Shaping a nanobody against Immunity protein 74

Our target was Immunity protein 74, a bacterial protein, or possibly one domain of it.

Target sequence: MKITGTSSYILIEVDNKVVKVQGELLVNGFAAYTDTMKNWEPPHEKEVIDSAMKQKIIQEALDYTKDFQFKIEFV

The site took in a strand near the start of the target's chain, a short stretch further along, and a helix with the loop that followed it. The binder was a nanobody of 116 residues.

Starting sequence: EVQLVESGGGLVQPGRSLTLSCAASGFAVSTLLMGWYRQAPGKQRELVAAIEGQIIIYADSVKGRFTISRDNAKNSIYLQMNSLRPEDTALYYCAALDTTLGRIYWGQGTQVTVSS

Modelled complex:
Amino acid sequence: MKITGTSSYILIEVDNKVVKVQGELLVNGFAAYTDTMKNWEPPHEKEVIDSAMKQKIIQEALDYTKDFQFKIEFV
Amino acid sequence: EVQLVESGGGLVQPGRSLTLSCAASGFAVSTLLMGWYRQAPGKQRELVAAIEGQIIIYADSVKGRFTISRDNAKNSIYLQMNSLRPEDTALYYCAALDTTLGRIYWGQGTQVTVSS
Repeated sequence: MKITGTSSYILIEVDNKVVKVQGELLVNGFAAYTDTMKNWEPPHEKEVIDSAMKQKIIQEALDYTKDFQFKIEFV
Repeated sequence: EVQLVESGGGLVQPGRSLTLSCAASGFAVSTLLMGWYRQAPGKQRELVAAIEGQIIIYADSVKGRFTISRDNAKNSIYLQMNSLRPEDTALYYCAALDTTLGRIYWGQGTQVTVSS
């Protein structure tokens, strides 16, 4: 799973699509605001991220980072 | 004993490139959250880039110009700095975060000066 970002957002790649999740950088991770997960990034911006897909993305990100120092908190 | 040793700093003209290196000892770079920080005179130390696994974070001011990378075989991280600007002038530090111990390990820093 590829995760990139800055102090104000992360980009999570799932199934060759990217979602931008706004949030706050922490000393050991990122606090991701789940209500900002609405649409995929271009070229898939017309596809909505429904509740089931949102939970899938969250679970995959939590599974990927479970043994990392860098932790994502979905709030 | 954990040690981080930075190298590759120098004086360069605006628009040019530099590569910083950080050699680690006492731990494997693959096991911790590794990063580059910088501190300009009179300013607070700020994050430049961080890496763990395929997670990569950049400061907004350097995204698209700087690239962090890791070489596990050499136990090192790197910072490729392209399109350097005078505001990139700072002392650059390598850092390793170990949340299990609640510690941040710092190198001595390497100076980067961008001036005409």

Every structure and change in binding I describe came from computational predictions of the interface, and none was measured. Residues are numbered sequentially along each chain, without an antibody numbering scheme.

At the outset, the binder's CDR2 paired backbone to backbone with target Ile3 and Gly5, while all three CDRs gathered around the target loop carrying Phe68, Gln69 and Phe70. Each trial made replacements in the best binder so far, which I call the working design.

1. We began with p.Ile104Phe in CDR3, where the isoleucine only grazed target Val27. In the prediction, the change seemed to do next to nothing, and it was not kept. The phenylalanine did rest against Val27, which suggested that extra contact at this spot was worth little.

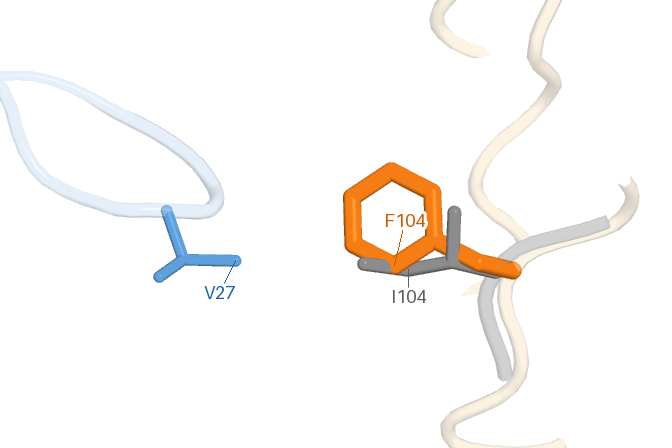
Here is p.Ile104Phe beside target Val27, with the old side chain gray, the new one orange and the target blue. Dashes in these pictures mark polar contacts in a single prediction; the discussion ignores those that don't recur across predictions.

2. Next came p.Leu33Asn in CDR1, where the leucine lay against target Gln69 and Phe70. The predicted effect on affinity was detrimental, so leucine stayed. Asparagine kept the contact with Gln69 but lost Phe70, probably because a short, polar amide was a poorer partner for an aromatic ring.

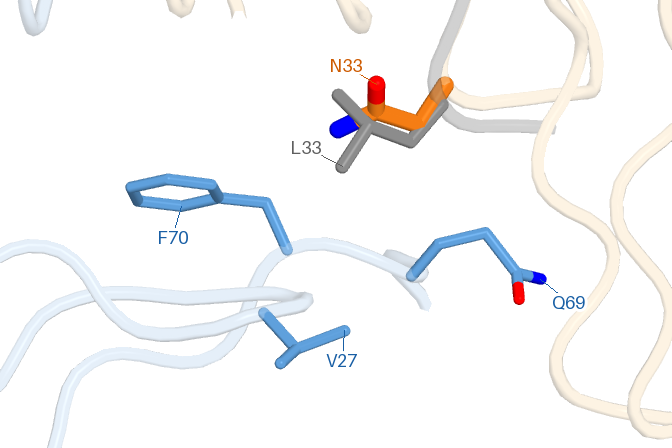
This view shows p.Leu33Asn with target Val27, Gln69 and Phe70.

3. This trial paired p.Gly53Phe with p.Gln54Tyr in CDR2. The glycine brushed target Tyr64 and Phe68, and the glutamine's backbone hydrogen-bonded to target Ile3 and Tyr64. Applied to this binder, the pair yielded a far looser predicted complex and was dropped. The variant could not be placed reliably on the target. Two new rings may have crowded the turn, though neither replacement was tested alone.

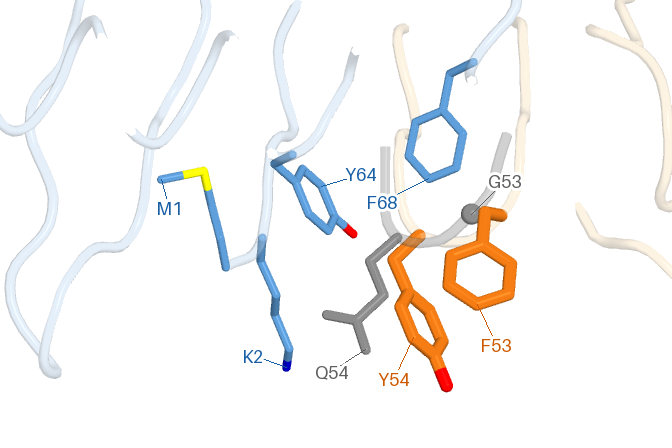
The replacements p.Gly53Phe and p.Gln54Tyr appear with target Met1, Lys2, Tyr64 and Phe68.

4. With p.Tyr58Leu we came to a CDR2 residue whose backbone paired with that of target Gly5. Under this replacement, the computed affinity hardly moved, and the working design kept tyrosine. Leucine made the same hydrogen bond, as one might expect of a contact that used only main-chain atoms.

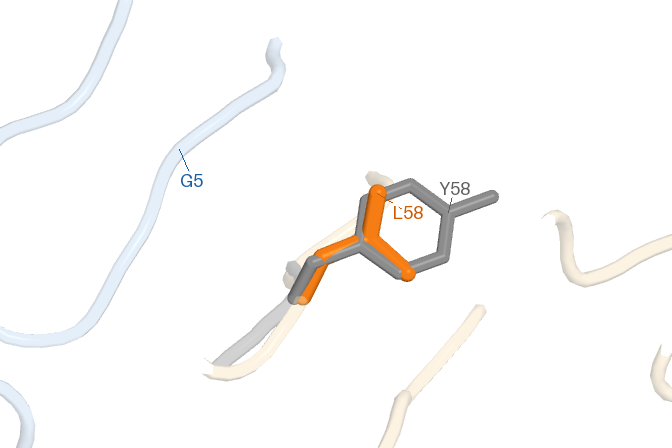
Target Gly5 is drawn beside p.Tyr58Leu.

5. Then came p.Glu52Arg in CDR2. The glutamate sat against target Phe68 and Gln69 and hydrogen-bonded to the backbone of Gln69 and Phe70. The variant's modelled binding underperformed the working design by a wide margin, and it was discarded. No dependable binding geometry emerged. A carboxylate can accept hydrogen bonds from backbone amides, a job that the longer, positively charged arginine presumably could not take over.

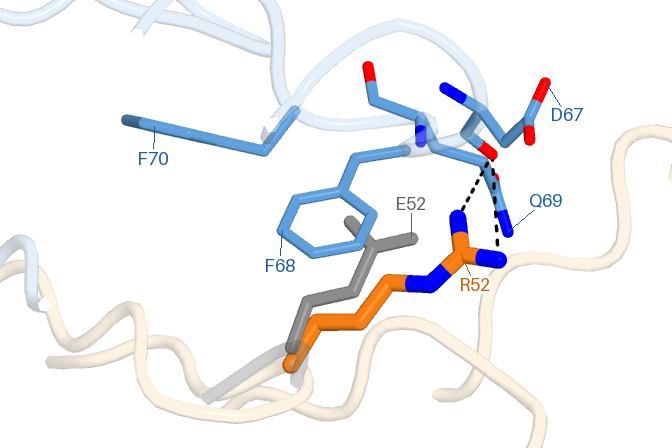
Here p.Glu52Arg is seen with target Asp67, Phe68, Gln69 and Phe70.

6. Here p.Ala28Thr in CDR1 accompanied p.Ile57Phe in CDR2. The alanine had no consistent partner, whereas the isoleucine nestled against target Gly5, Thr6, Leu25 and Phe70. If the binder carried both, its affinity was expected to fall, so neither was kept. The threonine found no steady partner either, while the phenylalanine retained the old contacts and added target Ile10 and Phe30. Those gains did not explain the decline; perhaps the ring fitted awkwardly, but its effect was not isolated.

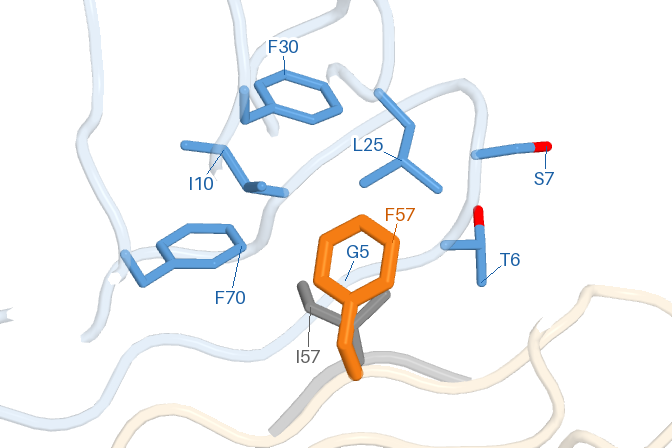
This close-up shows p.Ile57Phe among target Gly5, Thr6, Ile10, Leu25, Phe30 and Phe70.

7. Back in CDR1, p.Leu32Glu replaced a leucine that leaned on target Gln69. The change seemed to hurt predicted binding badly, and leucine remained. The modelled complex was too uncertain to read contacts from. Possibly a charged group, which is costly to strip of water, was ill suited to lying against Gln69.

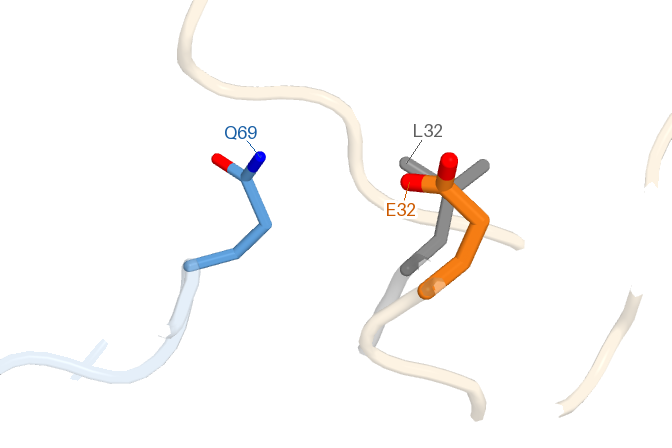
The replacement p.Leu32Glu is shown next to target Gln69.

8. The next trial combined p.Leu33Ala with p.Ile55Met. The leucine touched target Gln69 and Phe70, and the CDR2 isoleucine sat among target Ile3, Phe68 and Phe70. The computed effect on affinity was severely detrimental, and the working design stood. With no trustworthy placement of the binder, I could only infer that shortening one side chain and lengthening the other had upset the fit around Phe70.

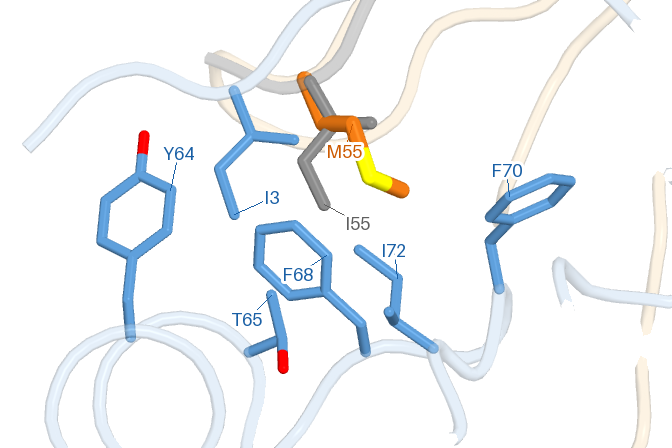
Here is p.Ile55Met with target Ile3, Tyr64, Thr65, Phe68, Phe70 and Ile72.

9. Then p.Ile55Phe and p.Ile57Phe came together. Both isoleucines touched target Phe70, the first also meeting Ile3 and Phe68, and the second Gly5, Thr6 and Leu25. The pair was predicted to yield a much looser binder and was set aside. The variant had no well-defined position on the target. Although this patch was largely hydrophobic, it may have lacked room for two more rings.

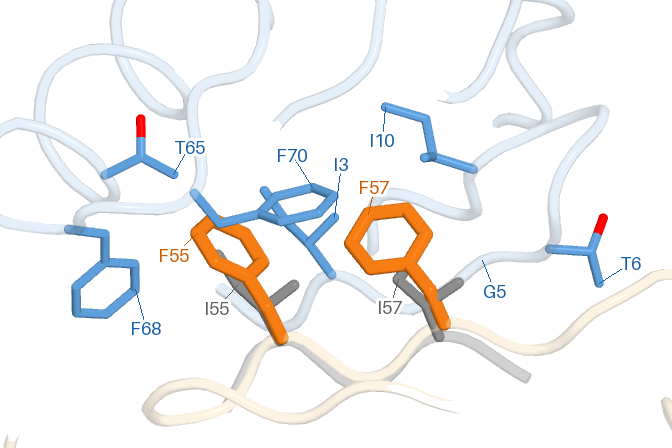
Target Ile3, Gly5, Ile10, Phe68 and Phe70 are drawn around p.Ile55Phe and p.Ile57Phe.

10. Staying in CDR2, we had p.Ile55Val with p.Ile56Thr. Binder Ile55 lay against target Ile3, Phe68 and Phe70, while binder Ile56 paired with the backbone of target Ile3 and Gly5. Under these replacements, predicted affinity moved upward, and the variant became the working design. Valine kept the same hydrophobic partners, and threonine kept the pairing while adding a hydrogen bond to target Thr4. Nearby, binder Gln54 settled against target Tyr64 and binder Tyr58 against Thr4, while binder Ile57 let go of target Thr6. Both new residues were beta-branched, which suits a strand, and the added hydroxyl plausibly helped, though the credit belonged to the pair.

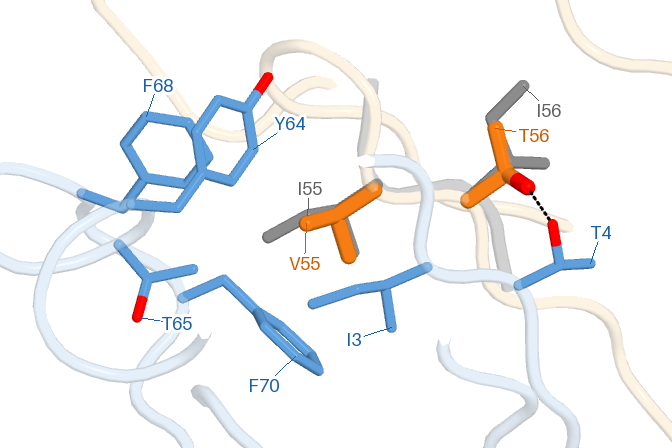
This view shows p.Ile55Val and p.Ile56Thr with target Ile3, Thr4, Tyr64, Phe68 and Phe70.

11. The replacement p.Tyr58Phe removed the hydroxyl from a tyrosine that now rested on target Thr4 and still paired with target Gly5. The variant's computed binding outperformed the working design, and it was carried forward. Phenylalanine made the same contacts, so they offered no explanation. Since leucine had been tolerated earlier, the hydroxyl was probably dispensable.

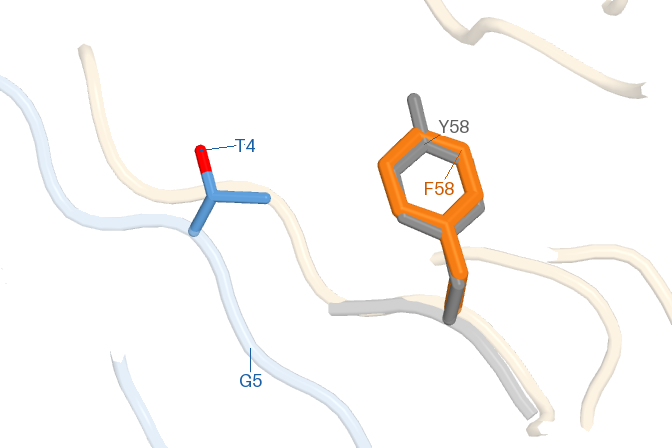
Here p.Tyr58Phe appears beside target Thr4 and Gly5.

12. Next were p.Glu52Asn and p.Gly53Trp. The glutamate touched target Phe68 and Gln69 and bonded to the backbone of Gln69 and Phe70; the glycine skimmed target Tyr64 and Phe68. If the binder carried this pair, its affinity was expected to fall steeply, so both were rejected. No reliable arrangement of the complex was found. Asparagine may have been too short to hold the loop, or tryptophan too bulky for the turn, or both.

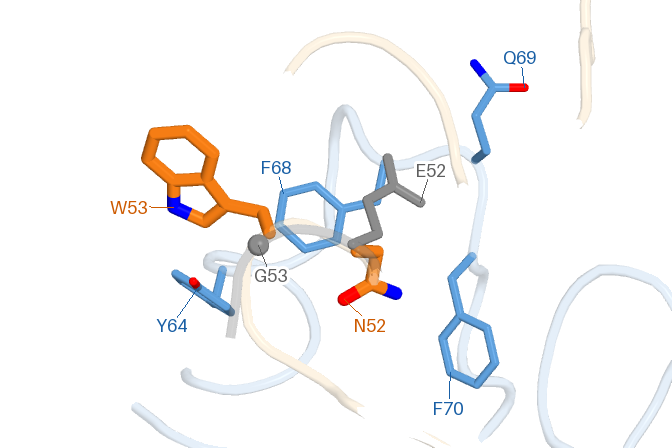
The p.Glu52Asn and p.Gly53Trp variant is overlaid on the earlier design's pose, with target Tyr64, Phe68, Gln69 and Phe70.

13. In CDR1, p.Thr31Ser came with p.Leu33Val. The threonine scarcely reached target Gln69, while the leucine pressed on both Gln69 and Phe70. The change seemed to hurt modelled binding greatly and was not adopted. The binder's placement was left uncertain. Valine may have fallen short of Phe70, as asparagine had, but I could not rule out a cost from the serine.

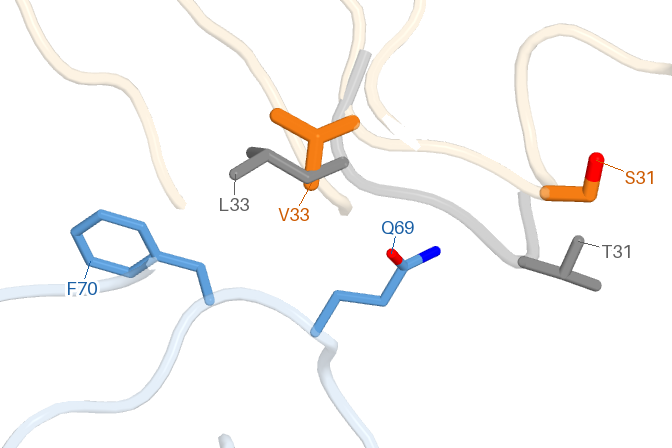
Target Gln69 and Phe70 are shown with p.Thr31Ser and p.Leu33Val.

14. Then p.Val55Ile and p.Thr56Ile restored the two isoleucines, now alongside binder Phe58. The valine touched target Ile3, Phe68 and Phe70, and the threonine bonded to target Ile3, Thr4 and Gly5. The expected effect on affinity was detrimental, so valine and threonine stayed. The isoleucines preserved the hydrophobic contacts and backbone pairing, but Thr4 lost both its hydrogen bond and its contact with Phe58. Binder Gln54 traded packing against target Tyr64 for a bond to the backbone of target Met1, and binder Ile57 regained target Thr6. This supported the idea that engaging Thr4 mattered, again without separating the two replacements.

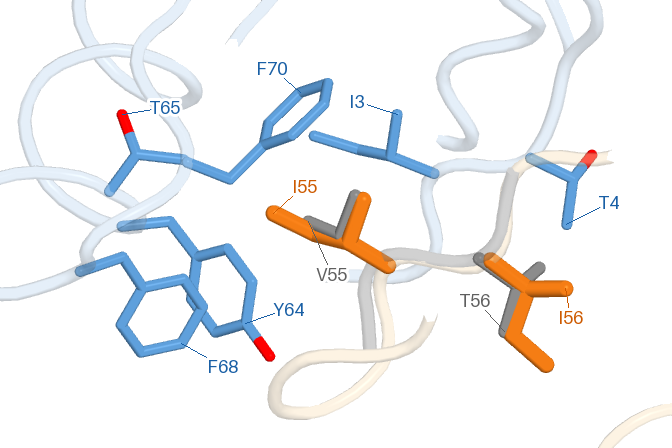
Here are p.Val55Ile and p.Thr56Ile with target Ile3, Thr4, Tyr64, Phe68 and Phe70.

15. The replacement p.Leu32Ile shifted the branch point of the side chain lying against target Gln69. Applied to this binder, it yielded looser predicted binding, and leucine was retained. Isoleucine only grazed Gln69, and binder Leu97 lost target Asn28, although binder Asp60 gained a bond to the backbone of target Ser7. Taken with the glutamate trial, this suggested that leucine's shape mattered as well as its nonpolar character.

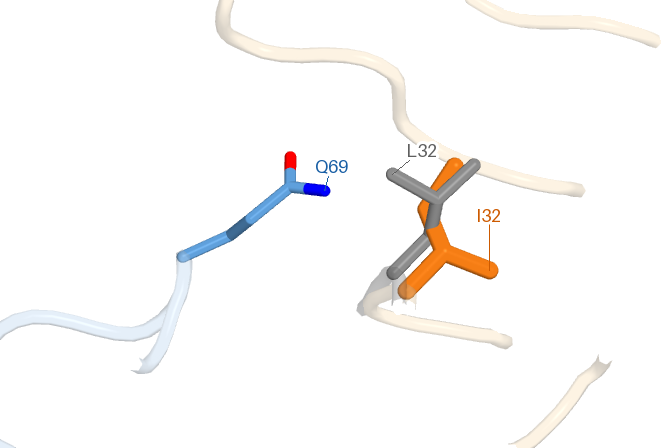
This close-up shows p.Leu32Ile and target Gln69.

16. In CDR3, p.Thr99Val exchanged a hydroxyl for a methyl group. The threonine rested on target Asn28 and hydrogen-bonded to target Gln69 through both backbone and side chain. Under this replacement, computed affinity moved sharply downward, and the working design was unchanged. The variant could not be positioned with any certainty. Because the two residues are nearly the same shape, the missing hydroxyl bond was the likeliest cause.

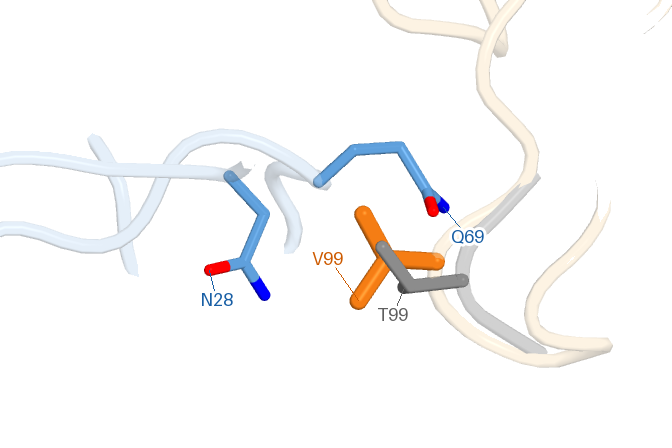
The p.Thr99Val variant is superimposed on the earlier design's pose, beside target Asn28 and Gln69.

17. Next door, p.Asp98Gly removed the side chain of an aspartate that made only glancing contact with target Gln69. The variant's predicted binding underperformed the working design, and it was dropped. Glycine gained a backbone hydrogen bond to Gln69, but binder Leu32 came away from that residue, and binder Leu97 and Thr99 both left target Asn28. The added flexibility may have let CDR3 shift, buying one bond at the expense of the surrounding fit.

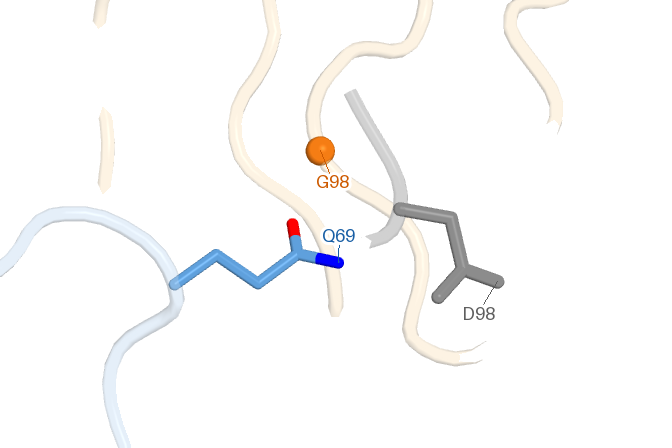
Target Gln69 is drawn next to p.Asp98Gly.

18. This trial joined p.Gln54Gly to p.Asp98Asn. The glutamine lay against target Lys2 and Tyr64, with backbone bonds to target Ile3 and Tyr64, and the aspartate brushed target Gln69. If the binder carried both, its affinity was expected to rise, and this became the working design. Glycine gave up the packing but kept both backbone bonds, while asparagine still only brushed Gln69. The contacts did not account for the gain. Glycine may have eased the CDR2 turn, or removing the charge while keeping a side chain may have suited CDR3.

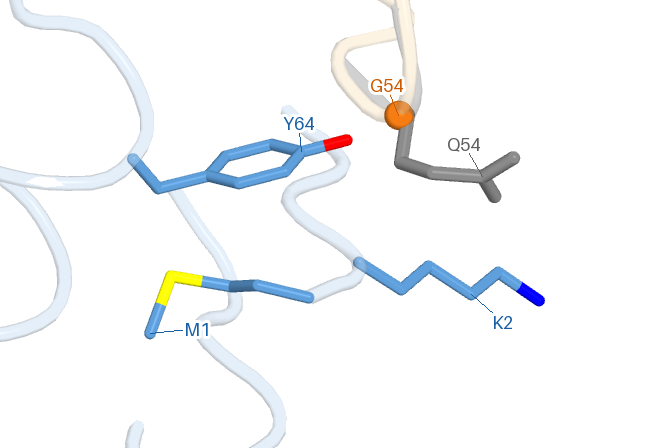
Here p.Gln54Gly is shown with target Met1, Lys2 and Tyr64.

19. Then p.Leu33Val was combined with p.Ile57Phe. The leucine now rested on target Phe70, and the isoleucine on target Gly5, Leu25 and Phe70. The change seemed to hurt predicted binding severely and was not kept. Valine touched target Gln69 instead of Phe70, while phenylalanine added target Thr6, Ile10 and Phe30. Elsewhere, binder Leu32 lost Gln69, binder Val55 lost Phe70, and binder Asp60 lost its bond to Thr6. Together the replacements probably disturbed the cluster around Phe70, though neither was ever tried alone.

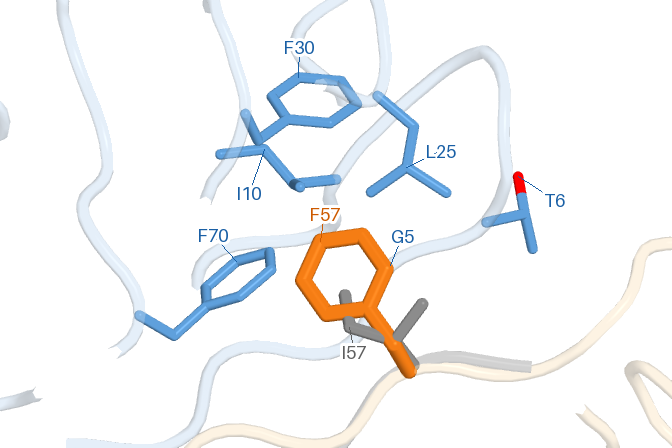
This view shows p.Ile57Phe with target Gly5, Thr6, Ile10, Leu25, Phe30 and Phe70.

The best design overall was the one from trial 18, carrying p.Gln54Gly, p.Ile55Val, p.Ile56Thr, p.Tyr58Phe and p.Asp98Asn. It was predicted to bind far better than the starting nanobody, and its interface was modelled with confidence.

Final sequence: EVQLVESGGGLVQPGRSLTLSCAASGFAVSTLLMGWYRQAPGKQRELVAAIEGGVTIFADSVKGRFTISRDNAKNSIYLQMNSLRPEDTALYYCAALNTTLGRIYWGQGTQVTVSS

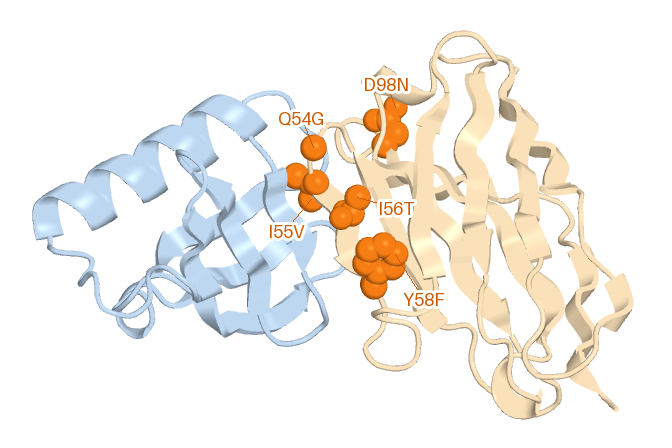
The whole final complex is shown with the target pale blue, the binder pale orange and the side chains that differ from the start as orange spheres.

So what did this target want from a binder? Along its strand, the predictions favored backbone pairing from binder positions 54, 56 and 58 to target Ile3 and Gly5. The best combination had glycine at 54, a threonine at 56 hydrogen-bonding to target Thr4, and a phenylalanine at 58 resting on that same residue. The binder's framework residues Asp60 and Lys63 extended the contact to target Thr6, but were never varied.

Around target Phe70, the predictions favored aliphatic side chains of the appropriate length: leucine at binder position 33, valine at 55 and isoleucine at 57. They also favored holding that target loop with binder Glu52 bonded to its backbone, and flanking target Gln69 with binder Leu32 and the hydroxyl of binder Thr99. That threonine and binder Leu97 covered target Asn28.

The predictions argued against giving up the binder's carboxylate at 52 or hydroxyl at 99, shortening Leu33, charging or reshaping Leu32, and putting glycine at 98. They also went against every variant with an aromatic ring at 53, 55 or 57, although those rings always arrived with a second replacement. On the whole, they favored a close fit and well-placed hydrogen bonds over simply touching more of the target.